User: The target is GTP cyclohydrolase 1: MHYNSSKLGVNSSKKPKQSKFSDFHGVCDKNRFTNSGKALSYAYFLNLNVIMTMPANFDEIIQQNSDAYRTLIASTGEELTREGLLNTPERAAKAFSFLTQGYHQDLVEITNNAIFPTDNNELVMVKNIEFYSMCEHHMLPFYGVAHVAYLPDGKVIGLSKMARIVDMYARRLQIQENLTRQIAQAVMDMTGAKGAAVVMDAAHMCMMMRGVMKQKSDTRSMSLLGEFRHNTEARQALLMAIPSA

The starting design is a 72-residue minibinder: MPPEERKYRLVAFRDKEDPEDVFVVRVPGDTTDEEVERAAAAYAARLEDSGYALVEDPYDPEILQLAGVDVR

This is the structural model for those sequences.
């Protein structure tokens, strides 16, 4: 897959030149390009059907991170010029940018045009949303599933946008309990829901790889906002609908 | 609590300001006491910065209900 800048068309007449950071709006926000809204599109790093123009300094960021990975590889005593490692620094730098892309995304942009009016305010539940994240303590992975529920108040969010909200926060240097709270708060903010809840089950490679925990170990975190704090029936409906911890 | 009859052993943490906010660590039932204590200490060091405190009895019915755990 290759980027095609013609699909982005998003290079507004006011895009900042030579920005070293993710200060650029993607295809999802074709009318909101500003310096204050500086965010890089997730799709740019994946070469998906959605293409964005990166600020001119993005290549410098990749080069800087490639140099850092060269230093790390060299510290192992490996030969950097062996065929298997020739392109590893650049590949690792790009992978790191992908795994931290959430810092460059905007919540309003990723949910735009997918907030719908509804007459049905019954509990909404989106289960088994897979995620991968990096533990901020060691920059090693944790991963699992998020289960999201909310009590609408006239609006609902499209199911595919729920997964994008989860990814936006997960693709950062993270702490599981913060990730859980951030997703719940984002649902409240975008829908005006009466309450939102997130239950997150995760395996922590950052612990397992260091010999602290066995591979069959996992964790559960929860965030309950608004009416979910007092609505025992809604809470139990969520907990009964997901795997027992 | 004797762990040998459970498929899993638990370590739990509770937010100091929000008693309904729990964080549960589940490990295999054959995990030794020393291994459980090491896992508890590792998570405690991190979760205390996030405002959590270790729960003395993770098998307390209240904790199990909050976390959605069925120990039957």
């Amino acid at each position: 897959m290759h980027y095609n800048s013609s699909k982005l068309g998003v290079n507004s007449s006011k895009k900042p030149k030579q920005s070293k950071f993710s200060d650029f709006h993607g295809v999802c926000d074709k009318n909101r390009f500003t310096n204050s809204g500086k965010a890089l599109s997730y799709a740019y790093f994946l070469n998906l059907n959605v293409i964005m123009t990166m600020p001119a300094n993005f290549d410098e960021i990749i080069q800087q991170n490639s140099d850092a990975y060269r230093t790390l590889i060299a510290s192992t005593g490996e030969e950097l010029t062996r065929e298997g490692l020739l392109n590893t620094p650049e590949r690792a730098a790009k992978a790191f940018s992908f795994l931290t892309q959430g810092y460059h995304q905007d919540l309003v942009e990723i949910t735009n045009n997918a907030i719908f009016p509804t007459d049905n305010n019954e509990l909404v539940m989106v289960k088994n949303i897979e995620f991968y994240s990096m533990c901020e303590h060691h920059m090693l992975p944790f991963y699992g599933v998020a289960h999201v529920a909310y009590l609408p108040d006239g609006k609902v969010i499209g199911l595919s946008k729920m997964a994008r909200i989860v990814d936006m926060y997960a693709r950062r240097l993270q702490i599981q309990e913060n990730l859980t709270r951030q997703i719940a708060q984002a649902v409240m903010d975008m829908t005006g829901a009466k309450g939102a809840a997130v239950v997150m089950d995760a395996a922590h490679m950052c612990m397992m790889m260091r010999g602290v925990m066995k591979q069959k170990s996992d964790t559960r975190s929860m965030s309950l906002l608004g009416e979910f704090r007092h609505n025992t029936e809604a809470r139990q409906a969520l907990l009964m609908a997901i795997p027992s911890a | 609590m004797p762990p040998e009859e459970r498929k899993y052993r638990l370590v739990a943490f509770r937010d100091k300001e929000d008693p309904e906010d729990v964080f549960v660590v589940r490990v295999p039932g054959d995990t030794t006491d020393e291994e459980v204590e090491r896992a508890a200490a590792a998570y405690a060091a991190r979760l205390e910065d996030s405002g959590y405190a270790l729960v003395e009895d993770p098998y307390d019915p209240e904790i199990l209900q909050l976390a959605g755990v069925d120990v039957r």

How does it sit?

Reply: All structures and outcomes here come from computation, not experiment. The binder's second strand pairs with the target strand carrying Asp218 and Arg220. Its first helix lies against target Glu177, Met207 and Met213, while acidic loop residues meet target Arg181, Arg229 and Arg235. Throughout, residues numbered above 72 are the target's, and the others are the binder's.

User: What does p.Val25Tyr do?

Reply: It is computed to be strongly unfavorable. Val25, on the pairing strand, rests against target Met213 and Thr219. With tyrosine, no reliable complex is predicted, suggesting that the ring is too large for this space.

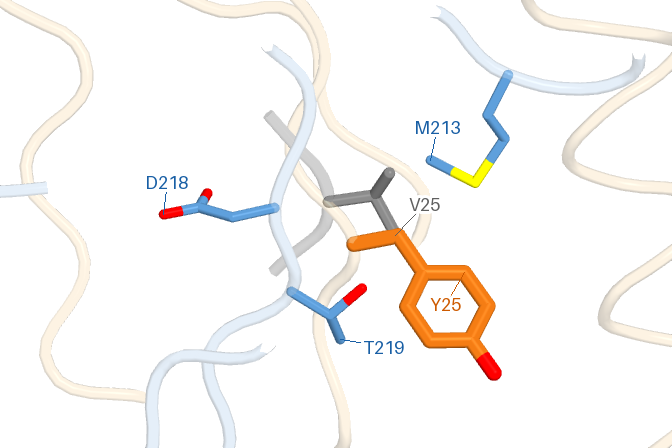
The p.Val25Tyr swap near Met213 and Thr219, with the old side chain gray, the new one orange and target residues blue. In every panel, a dashed line is a polar contact in that particular model; a bond that most other predictions lack is treated as absent in the text.

User: How about p.Phe23Asp+p.Glu35Tyr+p.Arg46Pro?

Reply: This candidate is computed to be very unfavorable. In the parent, Phe23 covers target Gln176, Thr219 and Ser221, while Glu35 and Arg46 form salt bridges with Lys214 and Glu177. The candidate cannot be placed confidently. Lost packing, lost charge pairs or proline in a helix could each contribute.

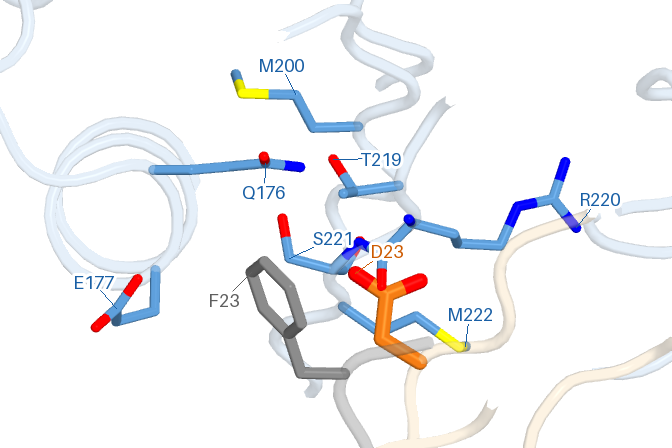
The p.Phe23Asp swap, overlaid on the parent's pose near target Gln176, Thr219 and Ser221.

User: What happens with p.Tyr43Ile?

Reply: The computed effect is strongly unfavorable. From the first helix, Tyr43 spans target Met207, Met213 and Thr219. Isoleucine keeps only Met207, probably because it lacks the ring's reach.

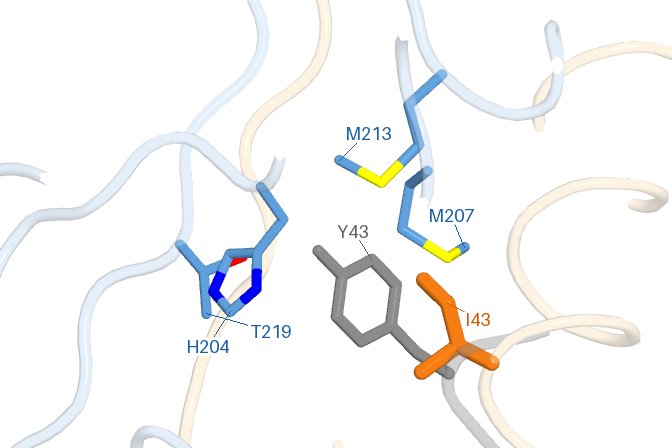
The p.Tyr43Ile swap among target His204, Met207, Met213 and Thr219.

User: How does p.Val22Met+p.Phe23Tyr+p.Arg26His fare?

Reply: Together they are computed to be highly unfavorable. All sit on the pairing strand, where Val22 only grazes the target, Phe23 lies against it and Arg26 forms a salt bridge with Asp218. The binder's placement becomes uncertain, and no single swap can be blamed.

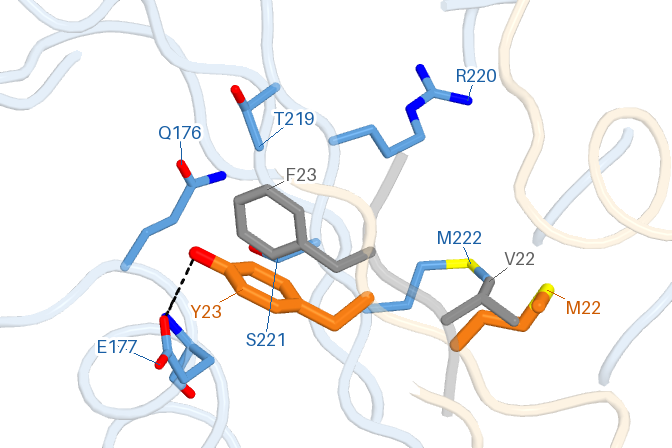
The p.Val22Met and p.Phe23Tyr swaps near target Gln176, Ser221 and Met222.

User: What about p.Val24Arg+p.Arg26Gly+p.Asp70Ala?

Reply: It is computed to be sharply unfavorable. The parent's residues make backbone hydrogen bonds to target Arg220, Asp218 and Ser244, respectively, and the candidate has no dependable pose. Glycine may loosen the strand, and the new arginine may repel Arg220.

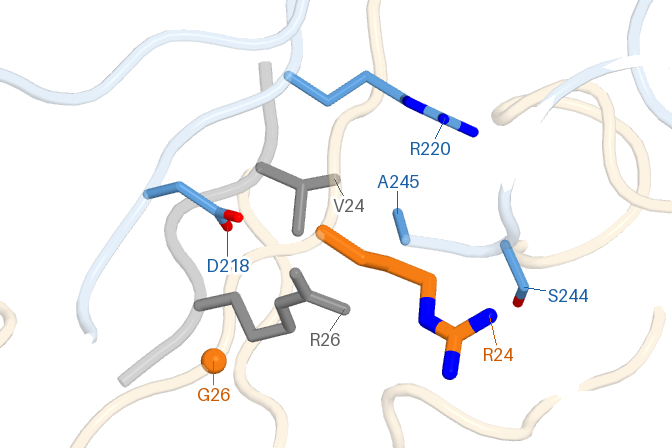
The p.Val24Arg and p.Arg26Gly swaps, overlaid on the parent's pose near target Asp218 and Arg220.

User: What does p.Gly68Val change?

Reply: This swap is computed to be unfavorable. Loop residue Gly68 hydrogen-bonds to target Ser244 and Ala245. Valine keeps the Ala245 bond, trades the other for one to Arg220 and touches Leu239 and Ser244, while Val69 loses Ala245. These contacts do not clearly explain the decline.

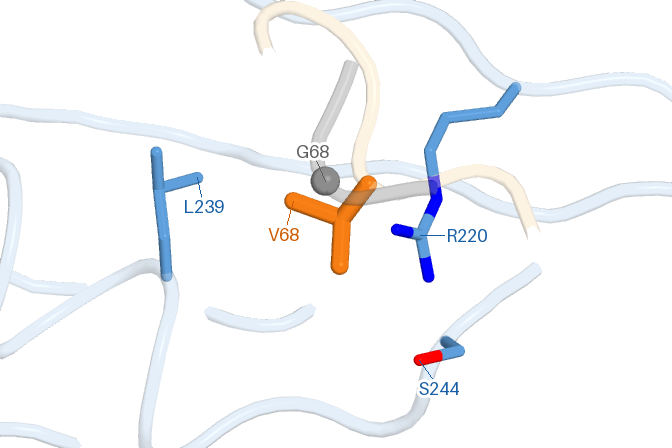
The p.Gly68Val swap beside target Arg220, Leu239 and Ser244.

User: How about p.Arg26Asn?

Reply: The result is computed to be strongly unfavorable. Arg26 meets target Asp218 through both backbone and charge, and leans on Ala245. Asparagine leaves no trustworthy pose, so the long, positive side chain probably matters.

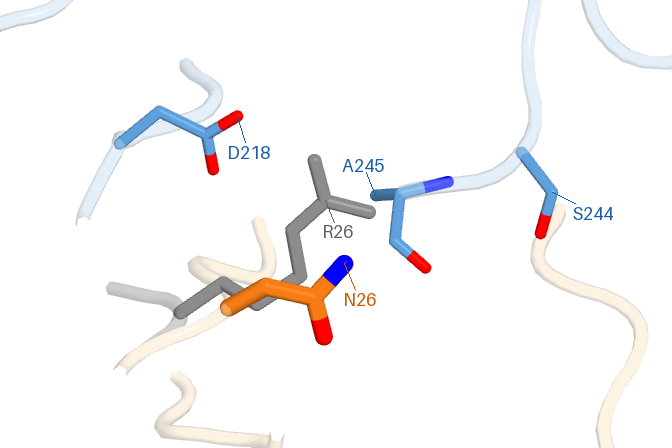
The p.Arg26Asn swap, overlaid on the parent's pose near target Asp218 and Ala245.

User: What comes of p.Glu20Asp+p.Arg46Gly+p.Tyr52Ala?

Reply: That combination is computed to be very unfavorable. In the parent, Glu20 pairs with target Arg235, Arg46 with Glu177, and Tyr52 contacts Glu177 and Arg181. No convincing complex emerges, perhaps because two large side chains around Glu177 disappear together.

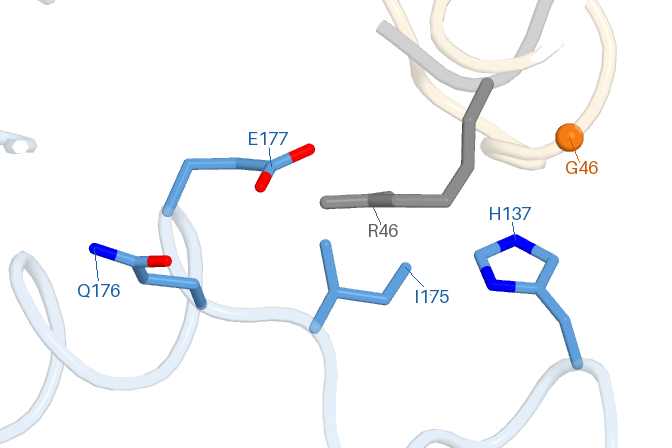
The p.Arg46Gly swap, overlaid on the parent's pose near target His137 and Glu177.

User: How does p.Leu66Val fare?

Reply: It is computed to be favorable, and this candidate becomes the parent. Leu66, in the second helix, only brushes the target. Valine settles against Arg220 and Met222, and its backbone takes over Ala67's bond to Arg220. Val22 gains a backbone bond with Met222, and Arg26 a salt bridge with Asp201, although Arg46 loses its bridge to Glu177. The shorter side chain may let the strands pair further.

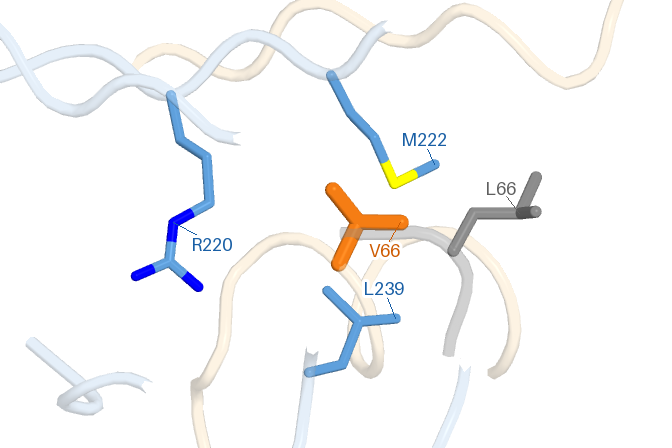
The p.Leu66Val swap near target Arg220 and Met222, with the old binder overlaid on the new pose.

User: What happens with p.Asp18Phe?

Reply: The computed effect is strongly favorable, so the swap is carried forward. This loop position exchanges a salt bridge with target Arg229 for packing against it, and Glu20 loses its bridge to Arg235. An aromatic face can suit arginine's flat, charged group, which may explain the gain.

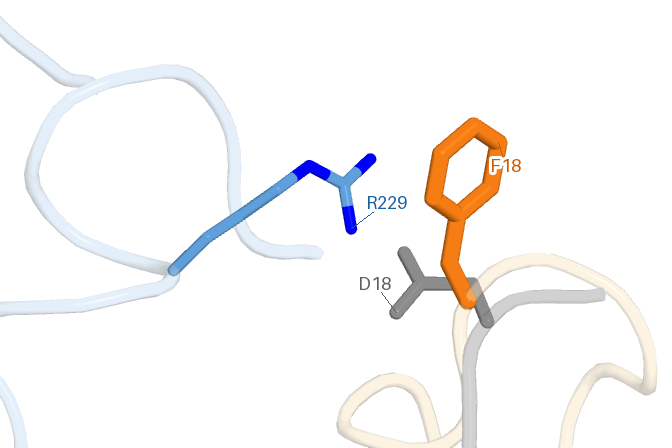
The p.Asp18Phe swap beside target Arg229.

User: What about p.Glu20Asp+p.Asp21Asn+p.Tyr43Phe?

Reply: Against the new parent, it is computed to be unfavorable. Asp20 restores the bridge to target Arg235, but neutral Asn21 gives up those to Arg181 and Arg229, and Asp15 also loses Arg181. Phe43 touches His204 instead of Met213. The lost charge pairs may be responsible, though the swaps are not separated.

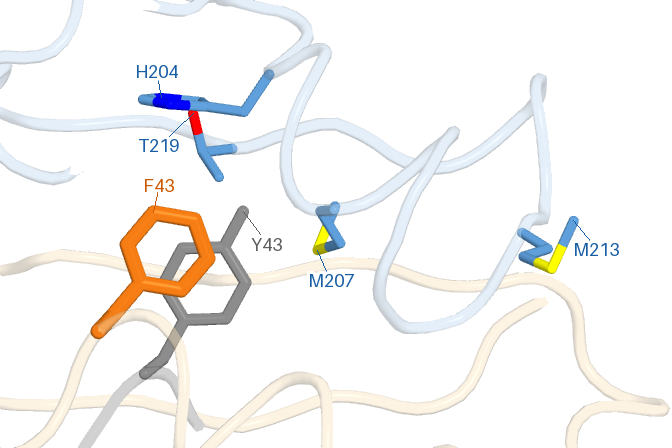
The p.Tyr43Phe swap among target His204, Met207, Met213 and Thr219.

User: What does p.Pro28Thr do?

Reply: It is computed to be roughly neutral, and the parent stays. Like proline, threonine on this strand touches target Lys216, and it adds a backbone hydrogen bond there. Losses elsewhere, including Tyr43's contact with Met213, may offset that.

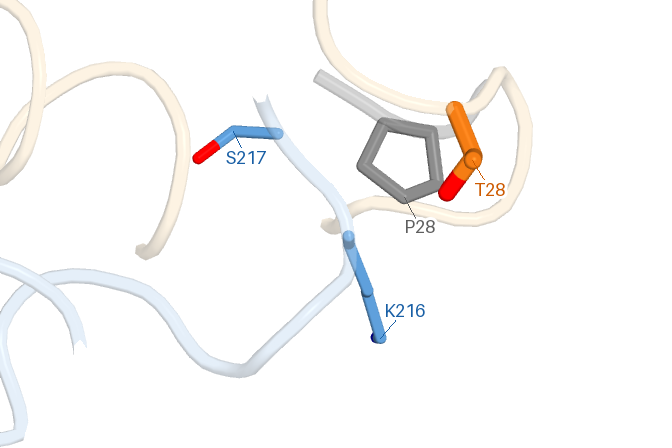
The p.Pro28Thr swap beside target Lys216 and Ser217.

User: How about p.Val24Glu+p.Ala39Trp+p.Leu47Lys?

Reply: This set is computed to be highly unfavorable. Glu24 keeps the backbone bond to target Arg220, Trp39 adds Val212 to its Met213 contact, and Lys47 gains a salt bridge with Glu177. Phe23 loses Ser221, but the contacts hardly account for so large a drop.

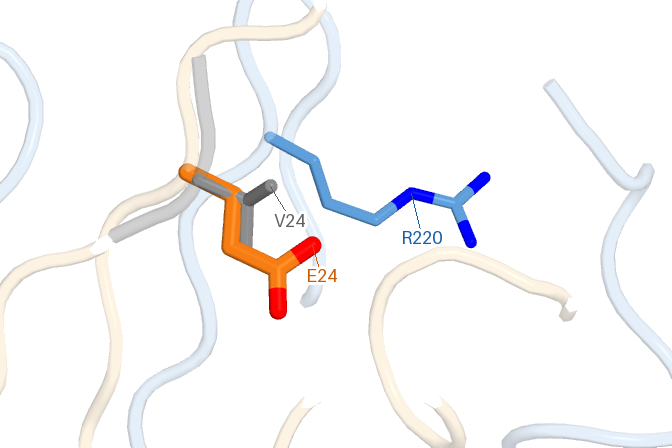
The p.Val24Glu swap beside target Arg220.

User: What comes of p.Val27Leu+p.Tyr43Trp+p.Asp49Glu?

Reply: The candidate is computed to be favorable and becomes the parent. Leu27 rests on target Met213, which valine scarcely reaches. Trp43 keeps tyrosine's partners and adds His204, while position 49 makes no lasting contact either way. Fuller coverage of the methionine patch is a plausible cause, but no swap earns sole credit.

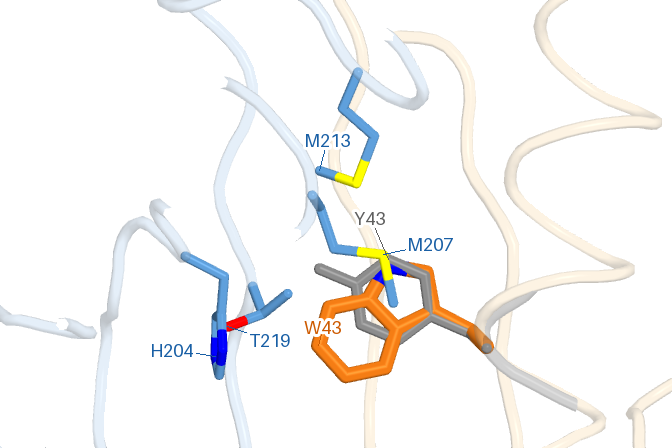
The p.Tyr43Trp swap among target His204, Met207, Met213 and Thr219.

User: How does p.Val69Phe fare?

Reply: Its computed effect is about neutral, so it is not kept. In this loop, phenylalanine lies against target Ala245, which valine only skims, but Arg26 loses its own contact there.

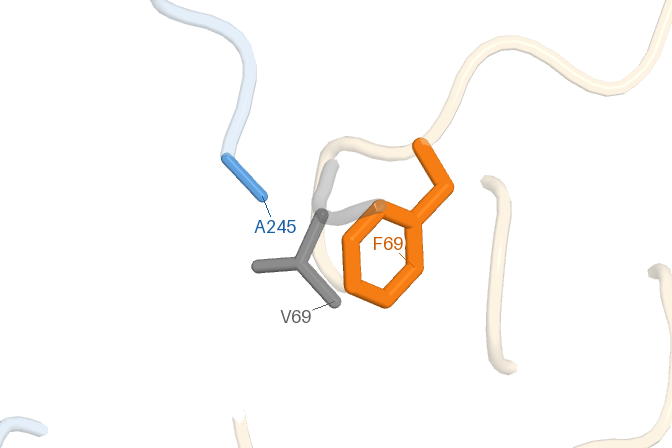
The p.Val69Phe swap beside target Ala245.

User: Which candidate ranks highest overall?

Reply: The one carrying p.Asp18Phe+p.Val27Leu+p.Tyr43Trp+p.Asp49Glu+p.Leu66Val, computed to be far more favorable than the start, with a confidently predicted interface.

Its sequence is: MPPEERKYRLVAFRDKEFPEDVFVVRLPGDTTDEEVERAAAAWAARLEESGYALVEDPYDPEILQVAGVDVR

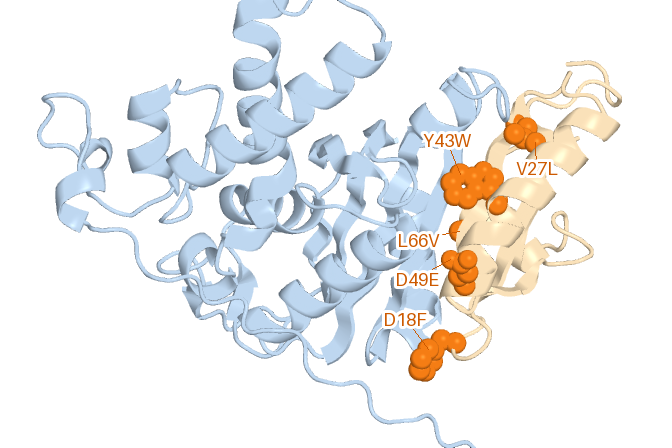
The whole final complex, with the target pale blue, the binder pale orange and side chains that differ from the start as orange spheres.

User: What does this target want from a binder?

Reply: The predictions favor a strand whose positions 22, 24 and 26 pair with target Met222, Arg220 and Asp218. They prefer compact valines at 25 and 66, arginine at 26 for Asp201 and Asp218, phenylalanine at 18 against Arg229, and a large aromatic at 43 over Met207 and Met213. Phe23, Leu27, acidic Asp21, Arg46 and Tyr52 also look worth keeping, though that evidence comes from combined swaps.

They argue against a bulky ring at 25, a short neutral residue at 26, isoleucine at 43 and valine in place of Gly68. Extra contacts alone do not ensure stronger predicted binding.